Interviewer: How can a small protein satisfy the backbone of an exposed strand while also covering the greasy and charged side chains around it? That is the problem posed by our target, a bacterial UspA domain-containing protein.

The target sequence is: MWCHKILVAYDGSAPSHRALEVMREIAQSNPAAEVVLVHVMRLFSSGSAAAGMDTVMVEDAMAIRRELEAIAAELPNPAEVKVLKGTSPADLIVNCAKDEGCDLIIMGSRGQGGVKGFLGSVSYAVTKESPITVLIAKEGAYR

The starting 63-residue minibinder is: SEAAEKLAKKLRRFPGNGFILVSRNEKGKLVAYVFDEIKEGENPDDVERFELESEEELAKLFQ

Structure prediction before any mutation:
Amino acid sequence: MWCHKILVAYDGSAPSHRALEVMREIAQSNPAAEVVLVHVMRLFSSGSAAAGMDTVMVEDAMAIRRELEAIAAELPNPAEVKVLKGTSPADLIVNCAKDEGCDLIIMGSRGQGGVKGFLGSVSYAVTKESPITVLIAKEGAYR
Amino acid sequence: SEAAEKLAKKLRRFPGNGFILVSRNEKGKLVAYVFDEIKEGENPDDVERFELESEEELAKLFQ
């Protein structure tokens, strides 16, 4: 058995919901596996306008955190929830997975607002940068 | 299954720069698509595909 700790990145989008479903199946077949449920609060730096966006982003992040905490409480596996903050979501995800000793990263093919190709910018960067196996979950048919 | 065995062998040689895309096809079958590495202008239709019989079969690949 090579997968002992799984990081799941989640932002409330449909692909990230599918990522959670895939995680449940893997965790169910591997009951000793630990799960880290992660949301990234992306920070944008600039002036007083950025301060207003930070308030909205905090409220959104807390709603997502509560959603993840409910999921973690329902899992039979050991699970924890982390909200990461920073300007580079891909770096935060990869570094968190490394620091936690994760063997697998699961994330959706797109996040909120992603439209380029079949991978969003964060998903693309994680697959490019990660030394850890990445599983991308897509909702619906892959053409 | 035969597809799962092939995928498991591929995953054991799957270092670093690749990823796995998991989706369902139009018939509702679970399919794993293996991207050995990220390439510019990669054609998704050229990617190796593995039909899996169940979510449990997918999960066993990570045991």

Designer: The binder's first strand pairs with the target's, I20 and V22 forming backbone hydrogen bonds to target V134, I136 and K138. On one side, binder F19 and F35 meet target F118; on the other, the binder's second helix lies against target W2, E25 and I26. All structures and binding changes here are computed, and none is confirmed by measurement.

Interviewer: Each mutant builds on the best binder so far, the baseline. What does G16N+S23G do?

Designer: It is predicted to be neutral, so the baseline stays. Binder loop position 16 remains peripheral. In the first strand, glycine loses serine's hydrogen bonds to the backbone of target G140 and Y142, suggesting that they are dispensable.

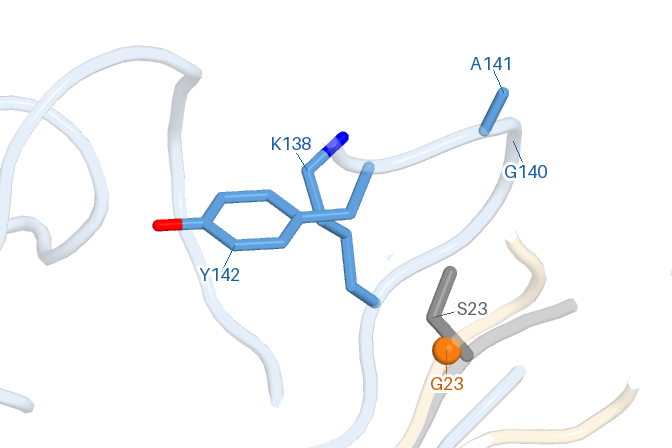
S23G near target K138, G140 and Y142, with the old side chain gray, the new one orange and target residues blue. Here and below, any dashes link polar atoms that lie close in one sampled model; the discussion ignores those that don't recur across predictions.

Interviewer: And N25R+P44Y?

Designer: A large predicted loss. Binder N25 originally grazes target A141, and loop residue P44 rests on target Y142. The mutant cannot be placed reliably, so contacts offer no explanation.

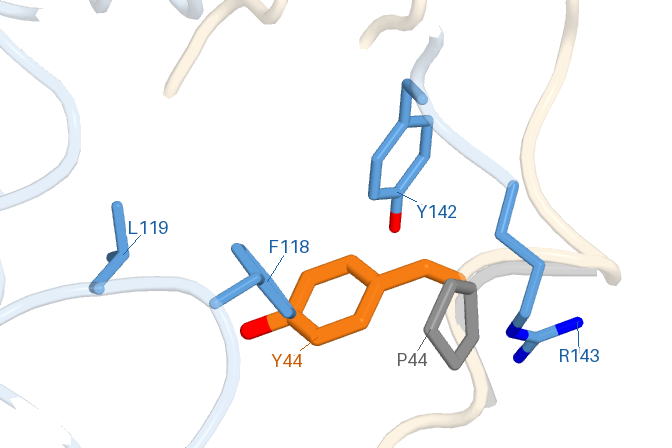
P44Y laid onto the earlier pose, near target F118, L119 and Y142.

Interviewer: What about I38V+E55L?

Designer: The calculation favors it, and it becomes the baseline. The loop valine keeps target Y124 and T127 and adds K128. In the second helix, leucine gives up a salt bridge to target R18 and lies against target E21 and E25. Removing a negative charge beside those glutamates may help, though neither replacement is isolated.

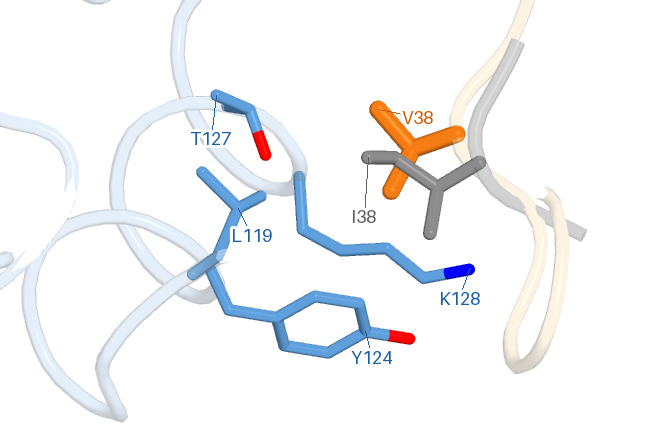
I38V beside target Y124, T127 and K128.

Interviewer: How does I20L+L21V fare?

Designer: No appreciable change is predicted, and it is set aside. Binder position 20 keeps its strand pairing and adds target L135, while 21 still meets target F118 and I136. Binder F19 loses target F118. Backbone pairing plausibly tolerates such conservative swaps.

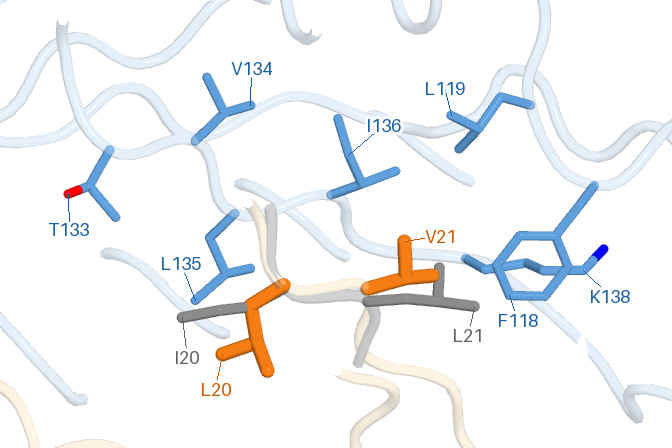
I20L+L21V with target F118, V134, L135 and I136.

Interviewer: What happens with E42M+P44E?

Designer: This is a predicted gain, and both loop replacements are kept. Binder E42 only brushes target F118, whereas methionine settles against F118 and Y124. Binder E44 retains target F118 and trades Y142 for a salt bridge to target K138. A flexible hydrophobic chain suits aromatic rings, and a carboxylate suits lysine, so either could contribute.

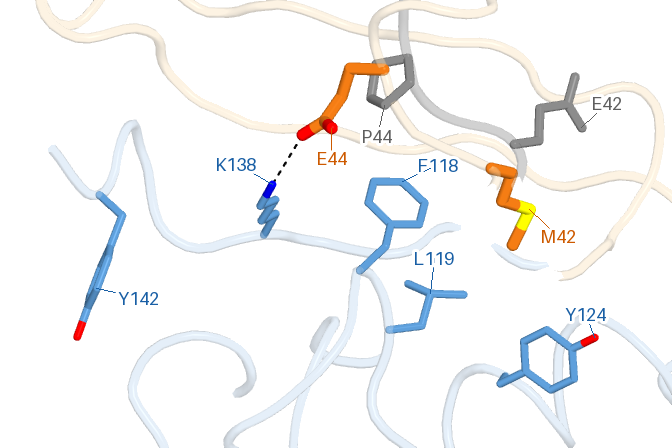
E42M+P44E with target F118, Y124, K138 and Y142.

Interviewer: And S23Q+N43S?

Designer: The pair is predicted to be neutral and is not kept. Glutamine preserves serine's contact with target K138 and adds A141, while binder loop position 43 only skims target F118 either way.

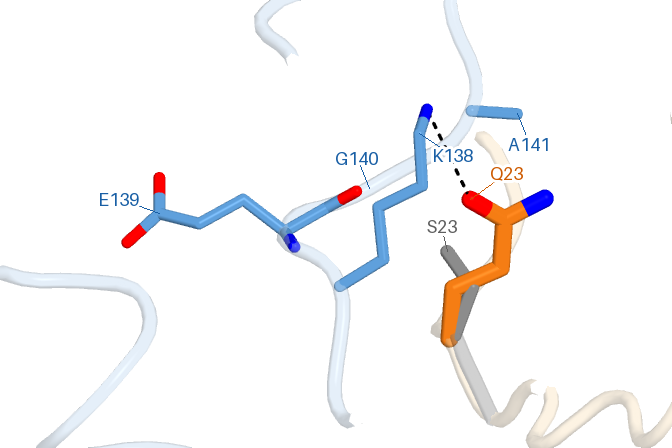
S23Q beside target K138, G140 and A141.

Interviewer: What of F14L+S23Q+V47G+E53D?

Designer: It is strongly favored by the calculation, and all four enter the baseline. Binder L14 largely withdraws from target T133, position 23 stays against target K138, and loop positions 47 and 53 have no lasting target contact before or after. Binder E40 takes over from M42 against target Y124. These modest shifts do not explain so large an effect.

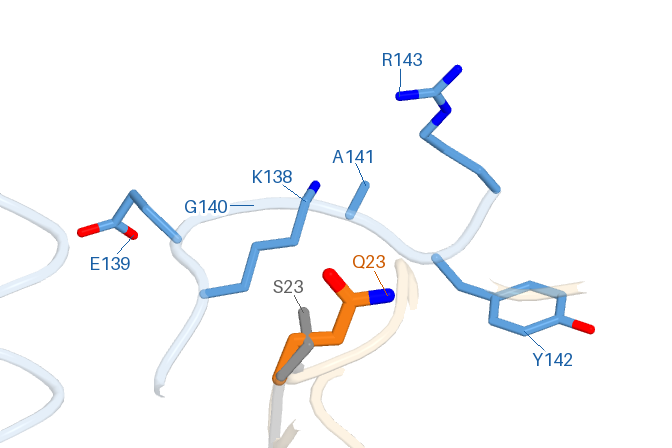
S23Q with target K138, A141 and Y142.

Interviewer: How about L55F+F62L?

Designer: That mutant is disfavored. Both sit in the second helix, where position 55 shifts from target E21 to V22 while keeping E25. Binder L62 retains target W2 and I26 and gains a backbone hydrogen bond to W2, but no longer reaches L104 or L135. Leucine may underfill this hydrophobic pocket, although L55F could share responsibility.

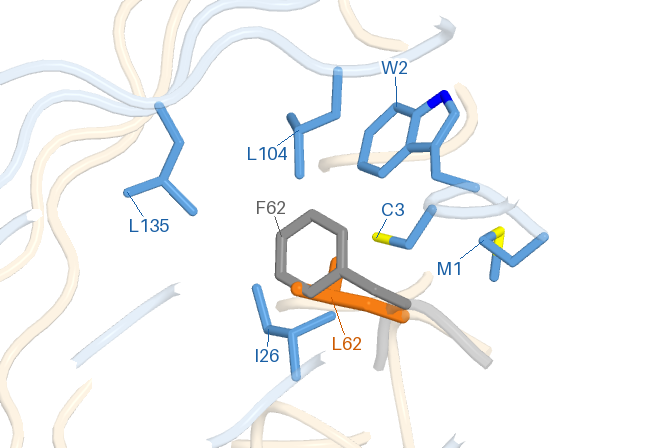
F62L among target W2, I26, L104 and L135.

Interviewer: What does F35N+E44V give?

Designer: A large predicted loss. In the second strand, asparagine abandons the phenylalanine's contact with target F118. Binder V44 touches target F118, L119 and K138 but cannot form the salt bridge. Binder F19, L21 and M42 also lose target F118, suggesting that the whole hydrophobic cluster loosens.

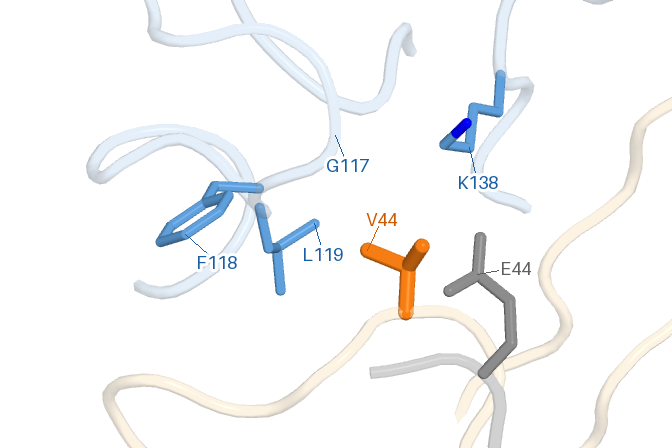
E44V near target F118, L119 and K138, with the old binder laid onto the new pose.

Interviewer: And Q23G+E44P?

Designer: It is predicted to be deleterious. Glycine scarcely reaches target K138, and proline swaps the salt bridge to that lysine for contact with target Y142. Binder L21 also moves from K138 to Y142. The new contacts apparently do not compensate for releasing the lysine.

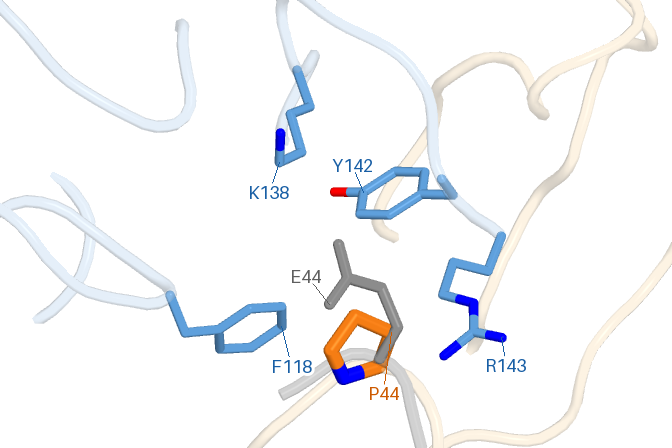
E44P with target F118, K138 and Y142.

Interviewer: Where does V38K+A59S land?

Designer: The calculation strongly disfavors it. Lysine hydrogen-bonds to the backbone of target T127 but leaves target Y124, as does binder E40. In the second helix, serine keeps alanine's contacts with target E25 and I26 and bonds to S29. Added hydrogen bonds may not repay the cost of stripping water from polar groups.

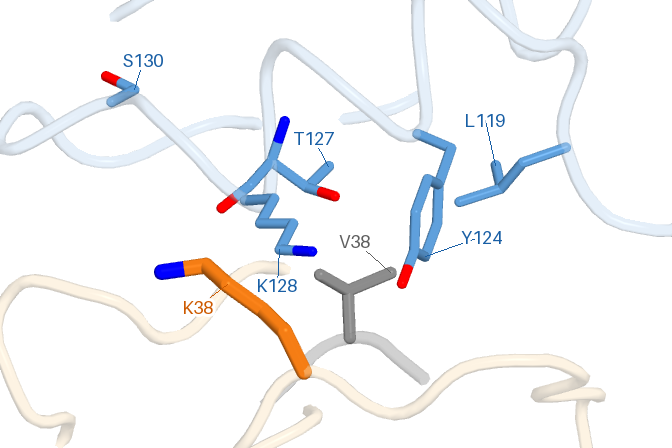
V38K beside target Y124, T127 and K128.

Interviewer: What about R49E+A59K?

Designer: This is predicted to be strongly deleterious. Binder position 49, in the third strand, stays off the interface. At 59, alanine fits against target E25 and I26, whereas lysine turns to target Q28 and S29, and binder Q63 loses its hydrogen bond to S29. Lysine may be too long for alanine's niche, though the charge reversal at 49 could also matter.

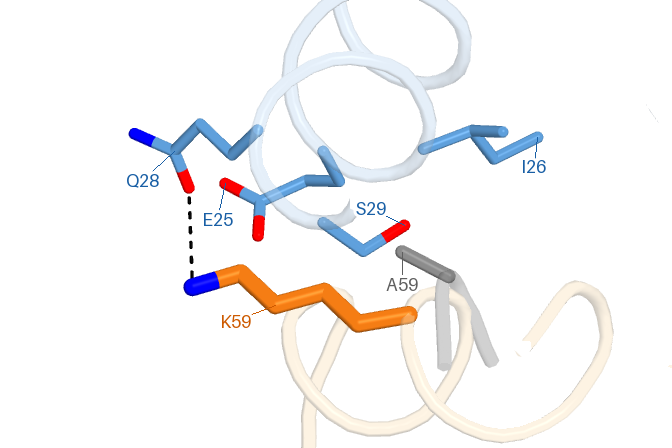
A59K with target E25, I26, Q28 and S29.

Interviewer: And K39M+L58D?

Designer: The predicted loss is large, and the binder sits differently. Its loop residue K39 and helix residue L58 only graze target Y124 and V22, respectively, and neither replacement holds a contact. Aspartate might disturb the helix's own hydrophobic packing, but the interface contacts do not establish that.

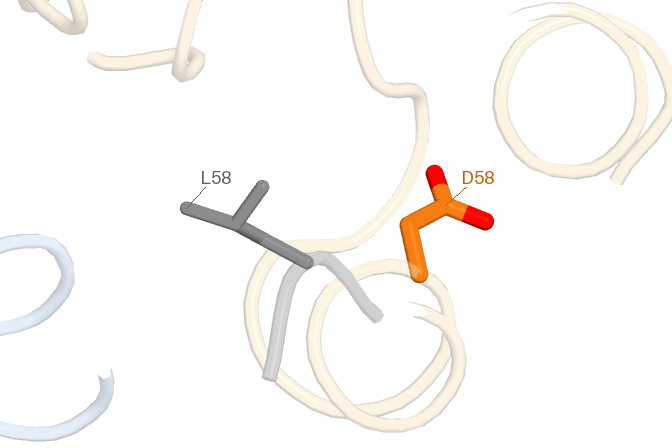
L58D with the old binder laid onto the new pose and no target residue close enough to draw.

Interviewer: How does V38N+L58V compare?

Designer: It is heavily disfavored by the calculation. Asparagine hydrogen-bonds to target Y124 and T127 but drops valine's contact with K128, while binder position 58 remains marginal. This again hints that 38 prefers a nonpolar side chain, although both mutants that replace L58 also fare badly.

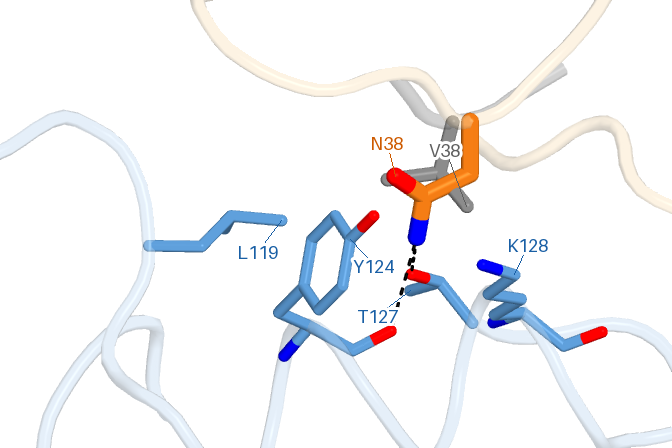
V38N beside target Y124, T127 and K128.

Interviewer: What comes of V38I+E44P?

Designer: A predicted loss. Isoleucine covers the same target residues as valine, while proline again forfeits the salt bridge to target K138, and binder F19 loses target I136. E44P now appears in two disfavored mutants, which implicates it without isolating it.

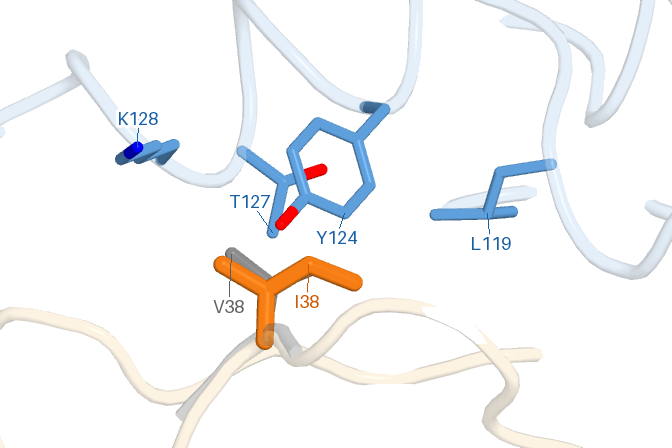
V38I beside target Y124, T127 and K128.

Interviewer: And E26K+E40A+D45R+F62D?

Designer: The combination is predicted to be deleterious. In the binder's loops, 26 stays peripheral, 45 stays off the target, and A40 largely releases target Y124. Aspartate at 62 leaves the pocket of target W2, I26, L104 and L135, and neighboring binder L61 and Q63 lose their hydrogen bonds. A carboxylate's poor fit to that greasy pocket is a likely contributor.

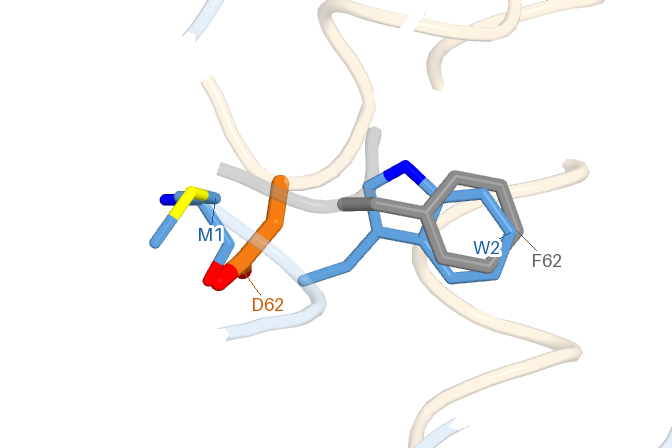
F62D near target M1 and W2, with the old binder laid onto the new pose.

Interviewer: Which design is best overall?

Designer: The baseline carrying F14L+S23Q+I38V+E42M+P44E+V47G+E53D+E55L. It shows a large predicted gain over the start, with a confidently modelled interface.

Its sequence is: SEAAEKLAKKLRRLPGNGFILVQRNEKGKLVAYVFDEVKEGMNEDDGERFELDSLEELAKLFQ

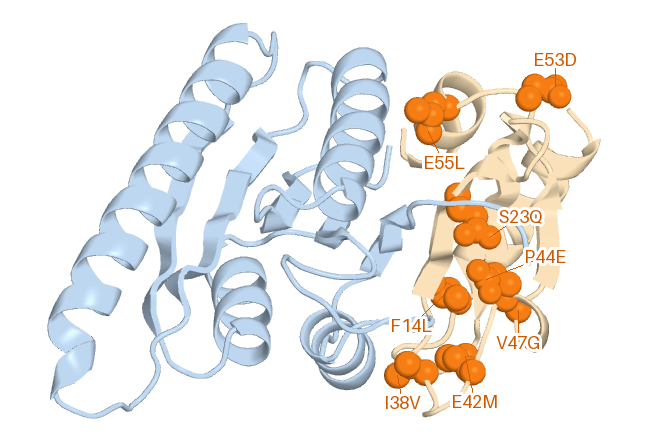
The final complex, with the target pale blue, the binder pale orange and side chains that differ from the start as orange spheres.

Interviewer: So what does this target want from a binder?

Designer: The predictions favor a strand paired through binder I20 and V22, with hydrophobic cover on both sides. Binder F19, L21, F35 and M42 surround target F118, and an acidic residue at 44 meets target K138. A branched nonpolar residue at 38 suits the target helix around Y124. Along the binder's second helix, the favored pattern is leucine at 55 and 58, a small alanine at 59, and an aromatic ring at 62 reaching target L104 and L135.

Because the replacements come in groups, these individual preferences are inferences. They argue against polar or charged residues at binder positions 35, 38, 58, 59 and 62, and against giving up the salt bridge at 44 or trading hydrophobic packing for extra hydrogen bonds.